Scientist: The target is a bacterial UspA domain-containing protein, with this sequence: MIYRPKAGDFKNKPTPLDDRGGMSQEKILVPLGPDSRDLKAVHHALALAKRVKARVYLLFFRDASLKHGTPSLVEDACTEVIQTACEDGLQVSYHISESNYEDELLSVIESKHIDLIVMNHTETGLEKAIRRIIPLISCQVVQVRDKNDINFLS

The starting minibinder is: MEEKEFEEIWERIQRVVSIFRESGNEKALEMFDRFQRNGGFSAKSLRRILLRIATLLVIAEDFEEEQ

Modelled complex:
């Protein structure tokens, strides 16, 4: 049996906001470094999005030392995964960054109103950047270590 | 302002929890009960609960596929 929670301070109903009408949708961010070869976080985020009808943002970081516009291996590996997910009705988009990890992460989290970050297990600079920003963000962060091994970092 | 959003998220939580009841996932149900007892209830806190219990659902489904 589910206990229905009481809304916090909703004793006096506030004036309704502008007619935003639509259901709020959870937004999941999957950051992927240029050396990423692991798609477990992508697959987890897509499976989760199916369950909660969330939107998925894939954020590909490219190595700034490479020729501009050159896709990373992980971008190529995700092409069919993204196409299949979209054909299945999932809302998936991708974005490419050559910017600093922390700056770009904070910017995307705020501008897209990210609720959850799903990241791979790795010892790269991207993981260090994500762990460093955890005190600065309000969204949840989970790390996929293996198909059945999820670590809640916040 | 949050009333409509709160209700929508609560409906989605109910659907996920019903999946856990149907499958008999007592760990996920206990976690949900604990969140209900310990949380201040706003749309934001319900969203955190929804995402965490849905994560447990995905993990449980992946484990069953390996059997």
């Amino acid at each position: 049996m589910i206990y229905r929670p009481k809304a916090g301070d909703f004793k006096n109903k506030p004036t309704p906001l502008d007619d935003r009408g639509g259901m709020s949708q959870e937004k999941i961010l999957v950051p992927l470094g240029p050396d990423s070869r692991d798609l477990k976080a992508v697959h987890h985020a897509l499976a989760l999005a199916k369950r909660v009808k969330a939107r998925v943002y894939l954020l590909f970081f490219r190595d700034a030392s490479l020729k501009h516009g050159t896709p990373s291996l992980v971008e190529d590996a995700c092409t069919e995964v993204i196409q299949t997910a979209c054909e299945d009705g999932l809302q998936v988009s991708y974005h490419i960054s050559e910017s600093n990890y922390e700056d770009e992460l904070l910017s995307v989290i705020e501008s897209k109103h990210i609720d959850l970050i799903v990241m791979n297990h790795t010892e790269t600079g991207l993981e260090k950047a994500i762990r460093r920003i955890i005190p600065l963000i309000s969204c949840q962060v989970v790390q996929v270590r293996d198909k059945n091994d999820i670590n809640f970092l916040s | 302002m949050e009333e409509k959003e709160f209700e929508e998220i609560w409906e989605r939580i109910q659907r996920v929890v019903s999946i856990f009841r149907e499958s008999g996932n007592e760990k996920a149900l206990e976690m949900f009960d604990r969140f209900q007892r310990n949380g201040g209830f706003s749309a934001k806190s319900l969203r955190r609960i929804l995402l965490r219990i849905a994560t447990l659902l995905v993990i449980a489904e992946d484990f069953e596929e390996e059997q």

Colleague: All structures and outcomes here are computed predictions, not measurements.

Scientist: What does L51P do in the binder's third helix?

Colleague: It is expected to reduce affinity. Neither design docks convincingly, so contacts can't explain it, though proline generally disrupts helices.

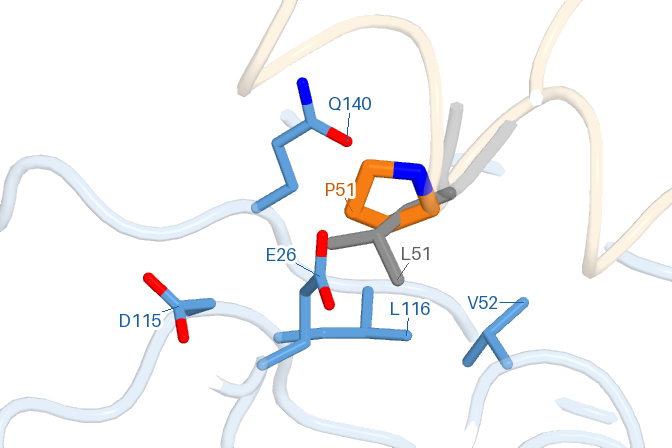
L51P near target Glu26, Asp115 and Leu116, with the old side chain gray, the new one orange and target residues blue. These views use one predicted model apiece and draw its polar contacts as dashes; the description keeps to bonds found in a majority of the models.

Scientist: And R12K, in the first helix?

Colleague: This is expected to enhance affinity greatly, and it becomes the running best. A defined pose appears, with Lys12 forming a salt bridge to target Glu26 and a hydrogen bond to the backbone of target Val52. Arginine is also positive, so lysine's slimmer tip may simply fit better.

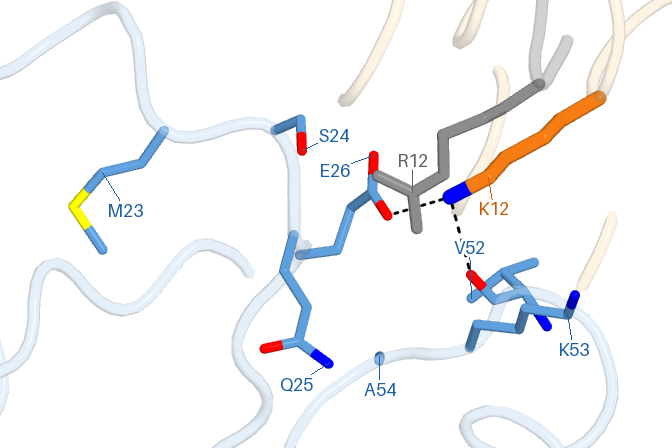
R12K with target Glu26, Val52 and Lys53.

Scientist: What about L57D+E66D, both in the third helix?

Colleague: Affinity is expected to fall. Leu57 rests against target Arg51, and Asp57 keeps that contact while adding a salt bridge. Asp66 pairs with target Lys147, which Glu66 only grazes. However, the pose shifts, and the new charge pairs evidently don't guarantee a better interface.

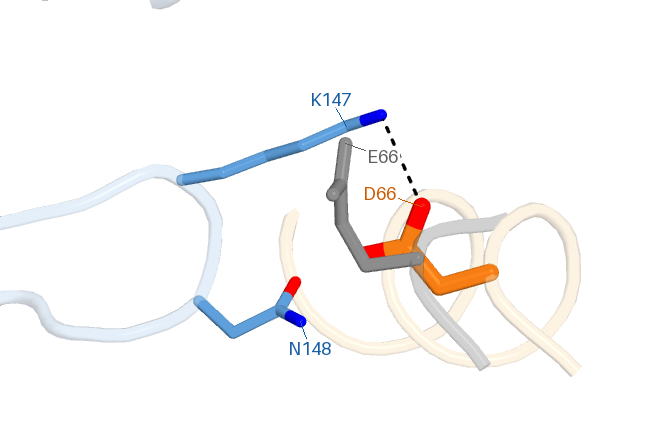
E66D with target Lys147 and Asn148.

Scientist: How does R52K+D62E fare in that same helix?

Colleague: The pair is expected to enhance affinity, giving a new running best. Binder Arg52 hydrogen-bonds to target Gln140 and the Ser154 backbone and leans on Phe152, whereas Lys52 just lies against Gln140. The longer Glu62 settles against target Lys147, which Asp62 scarcely reaches. That could offset the lost bonds, but neither substitution is tested alone.

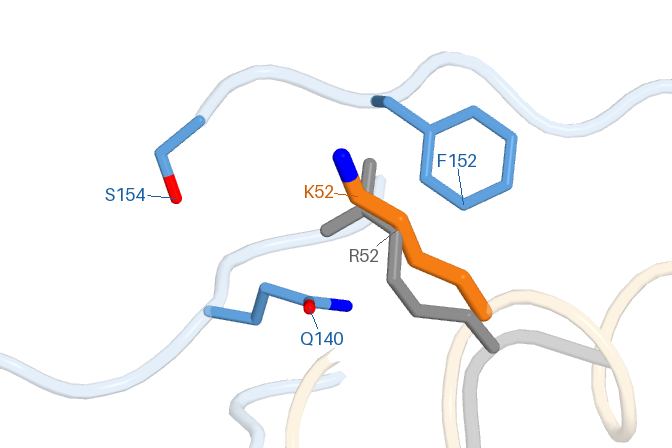
R52K with target Gln140, Phe152 and Ser154.

Scientist: What happens with E5D+R47T, in the first and third helices?

Colleague: A large drop in affinity is expected. Binder Arg47 makes a salt bridge to target Glu26 and a hydrogen bond to the Met23 backbone. The short, neutral Thr47 loses both and meets target Asp115 in a shifted pose. Glu5 brushes target Met23 and Ser24, and Asp5 only Ser24. Losing arginine's reach and charge may matter, though the effects aren't separated here.

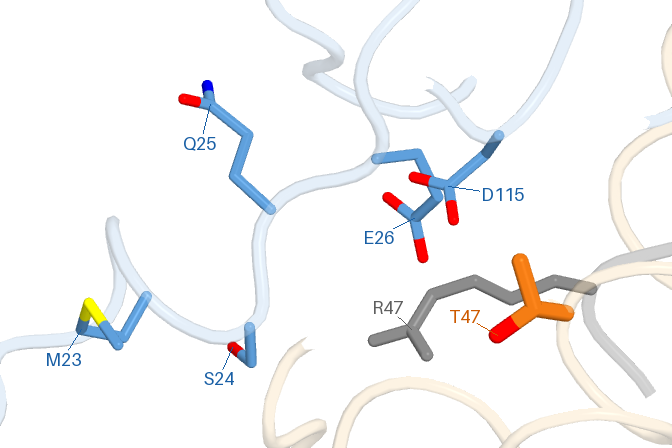
R47T with target Met23, Glu26 and Asp115.

Scientist: And E8R, in the first helix?

Colleague: It is expected to reduce affinity sharply. Glu8 lightly touches target Ser24, while Arg8 finds no lasting partner and the pose moves. Losing so faint a contact hardly explains the drop.

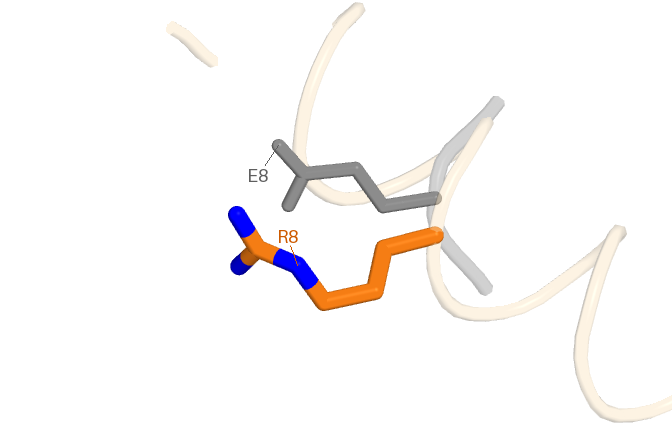
E8R, with the old binder laid onto the new pose and no target residue close enough to draw.

Scientist: Suppose the variant is E5D+A28I?

Colleague: Then lower affinity is expected. Asp5 sits more firmly against target Ser24, while binder position 28, in the second helix, has no stable target contact as either residue. Elsewhere, binder Lys52 leaves target Gln140, as binder Arg47 and Phe63 pick up target Asp115 and Asn148. No single cause stands out.

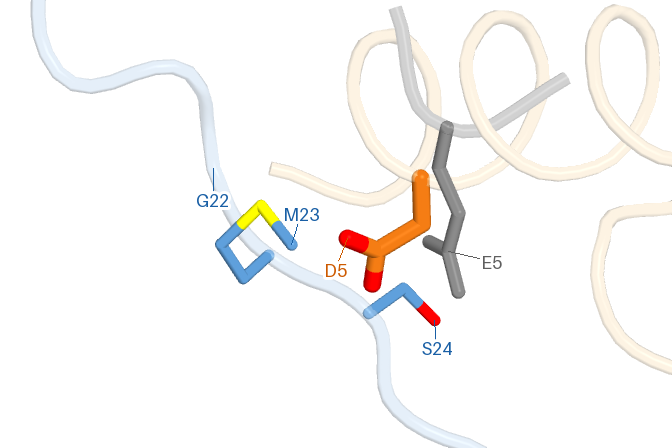
E5D with target Gly22, Met23 and Ser24.

Scientist: What comes of E8R+I59A?

Colleague: It is expected to reduce affinity. In a shifted pose, Arg8 now bonds to the target's Ser24 backbone and Glu26 side chain. But Ile59, in the third helix, covers target Asn148 and Ile150, and Ala59 reaches only Ile150. Binder Lys44 and Glu66 also lose hydrogen bonds to target Ser138 and Asn148. These losses may outweigh the gains.

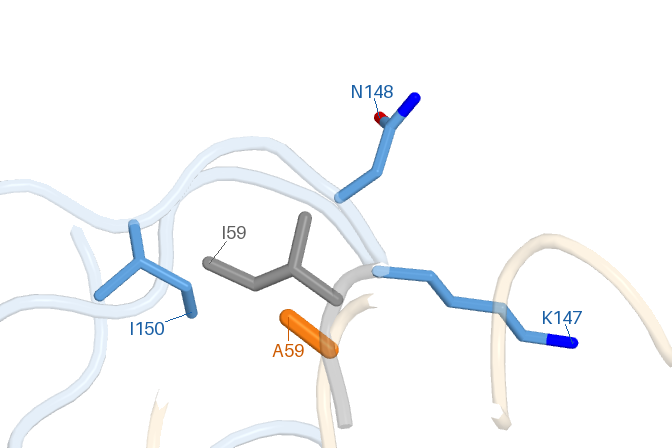
I59A with target Lys147, Asn148 and Ile150.

Scientist: And E5D by itself?

Colleague: Here affinity is expected to decline. Asp5 lies against target Met23 instead of skimming Met23 and Ser24, and binder Arg47 gains target Asp115. The contacts offer no clear reason, although aspartate generally supports helices less well than glutamate.

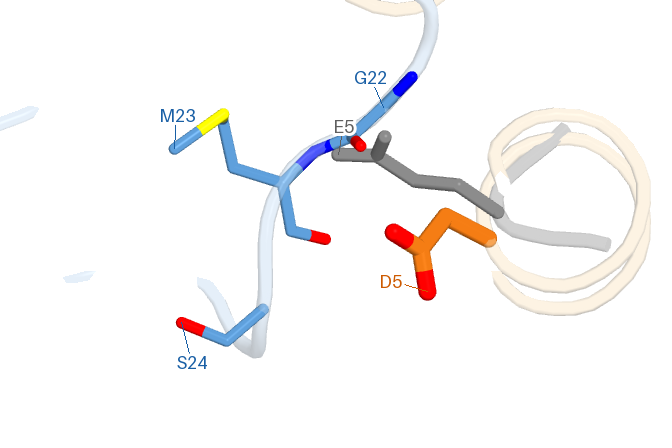
E5D near target Met23 and Ser24, with the old binder laid onto the new pose.

Scientist: What about E5I+R48I?

Colleague: Together they are expected to reduce affinity. Ile5 touches target Gly22 in place of Met23 and Ser24, and binder position 48, in the third helix, lies against target Gln140 as either residue. Hydrophobic side chains may suit these fairly polar surroundings poorly.

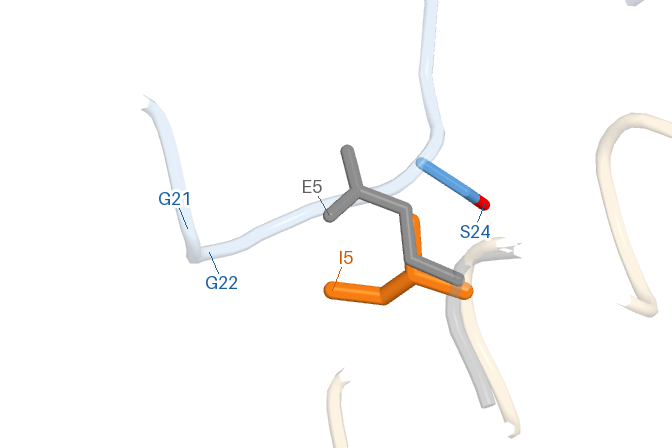
E5I near target Gly22 and Ser24, with the old binder laid onto the new pose.

Scientist: How about E8R+N25F?

Colleague: Expect a steep fall in affinity. Binder Asn25, in a loop, has no persistent target contact, and Glu8 only a faint one. The variant has no reliable pose, so its contacts can't be interpreted.

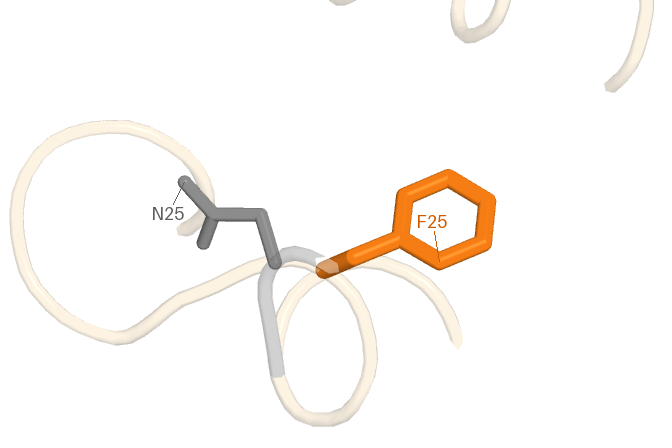
N25F, with the variant laid onto the earlier design's pose and no target residue close enough to draw.

Scientist: And E8R+A54G?

Colleague: This combination is expected to enhance affinity and becomes the running best. The pose shifts, and Arg8 hydrogen-bonds to the target's Ser24 backbone and forms a salt bridge with Glu26. Binder Glu5 and Lys12 gain hydrogen bonds to target Ser24 and the Lys53 backbone, though binder Arg47 loses its salt bridge to Glu26.

In the third helix, Gly54 just grazes target Leu48 and Val52, as Ala54 does. Since E8R alone fares badly, removing the methyl group may let the binder settle where Arg8 is useful. A54G isn't tested alone.

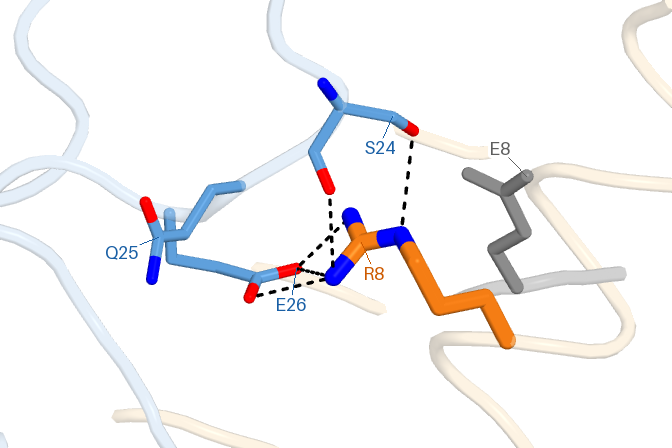
E8R with target Ser24, Gln25 and Glu26.

Scientist: What does G54F do?

Colleague: It is expected to reduce affinity greatly. No credible pose remains. Gly54 faces target Leu48 and Val52, where there is probably no room for an aromatic ring, however hydrophobic the neighbours.

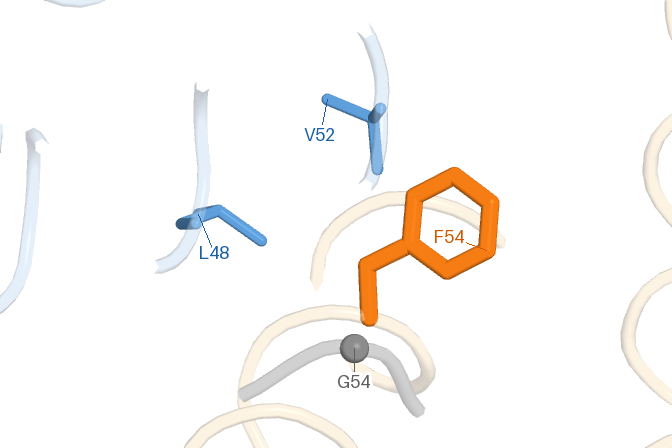
G54F with target Leu48 and Val52.

Scientist: And I59A on the running best?

Colleague: A loss of affinity is expected. Ala59 again keeps target Ile150 but loses Asn148, and binder Lys12 gives up its bond to the target's Lys53 backbone. Gains elsewhere, including binder Arg47's restored salt bridge to target Glu26, don't compensate. This isolates the substitution and suggests isoleucine's bulk is useful.

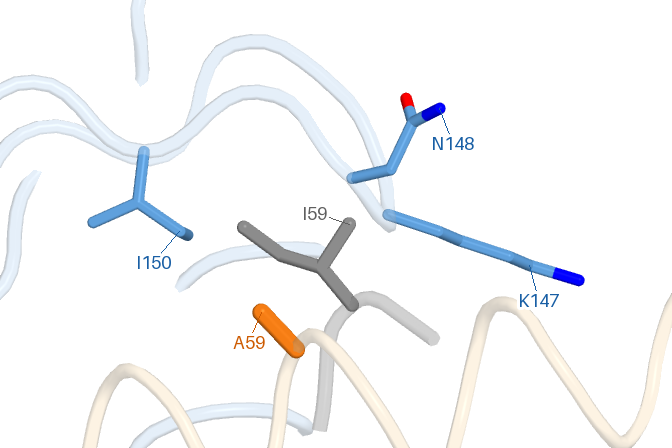
I59A with target Lys147, Asn148 and Ile150.

Scientist: What about the first-helix charge reversals E3K+R15E?

Colleague: Affinity is expected to drop substantially. Binder Arg15 sits near the like-charged target Lys53, yet Glu15 finds no stable partner. Lys3 loses Glu3's light touch on target Ala7. The pose moves, and binder Arg48 loses its backbone hydrogen bond to target Gln140. Removing an apparent repulsion isn't enough here.

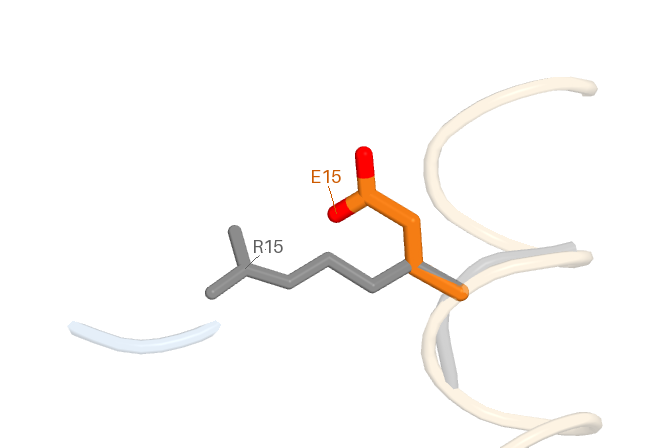
R15E, with the old binder laid onto the new pose and no target residue close enough to draw.

Scientist: And I9Q, also in the first helix?

Colleague: It is expected to reduce affinity severely. Gln9 hydrogen-bonds to target Glu26, which Ile9 hardly contacts. But the pose shifts, binder Arg8 loses its salt bridge to Glu26, and binder Lys12 no longer nestles against target Val52. The new bond seems to displace a better arrangement.

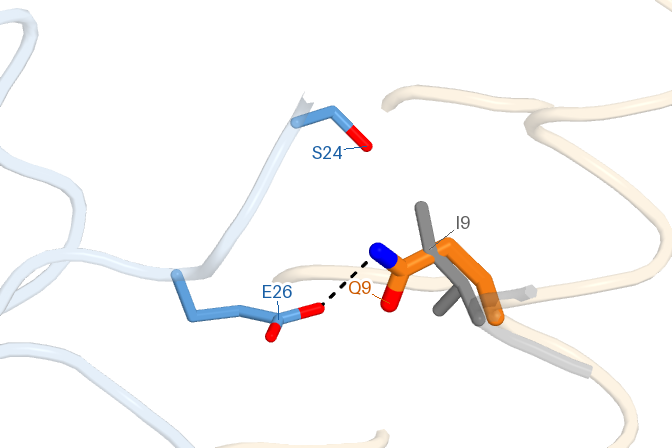
I9Q with target Ser24 and Glu26.

Scientist: Which design is best overall?

Colleague: The one carrying E8R+R12K+R52K+A54G+D62E, with a confidently modelled interface and far higher expected affinity than the start: MEEKEFERIWEKIQRVVSIFRESGNEKALEMFDRFQRNGGFSAKSLRRILLKIGTLLVIAEEFEEEQ

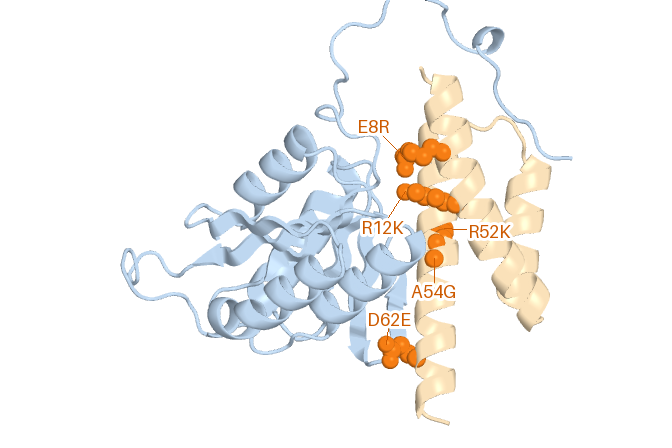
The final complex, with the target pale blue, the binder pale orange and side chains that differ from the start as orange spheres.

Scientist: So what does this target want from a binder?

Colleague: The predictions favor positive side chains around target Glu26: lysine at binder position 12, arginine at 47, and arginine at 8 when paired with glycine at 54. Binder Glu5 hydrogen-bonds to target Ser24 nearby.

The third helix supplies much of the nonpolar contact. Its Leu50 meets target Val52, Leu51 meets Leu116, and Val58 meets His44, Ala47 and Leu48. Binder Thr55, Leu56 and Ile59 cover target Ile150 and Phe152. Binder Arg48 and Lys52 lie against target Gln140, while binder Glu61 and Glu66 pair with target Arg51 and Lys147. In the binder, Phe6, Trp10 and Phe41 engage the target's N-terminal loop. Many of these are modelled contacts never probed by a single substitution.

The predictions argue against bulk at binder position 54, proline at 51, alanine at 59, aspartate at 5 and glutamine at 9. They also caution against adding a salt bridge or hydrogen bond at the cost of the surrounding fit.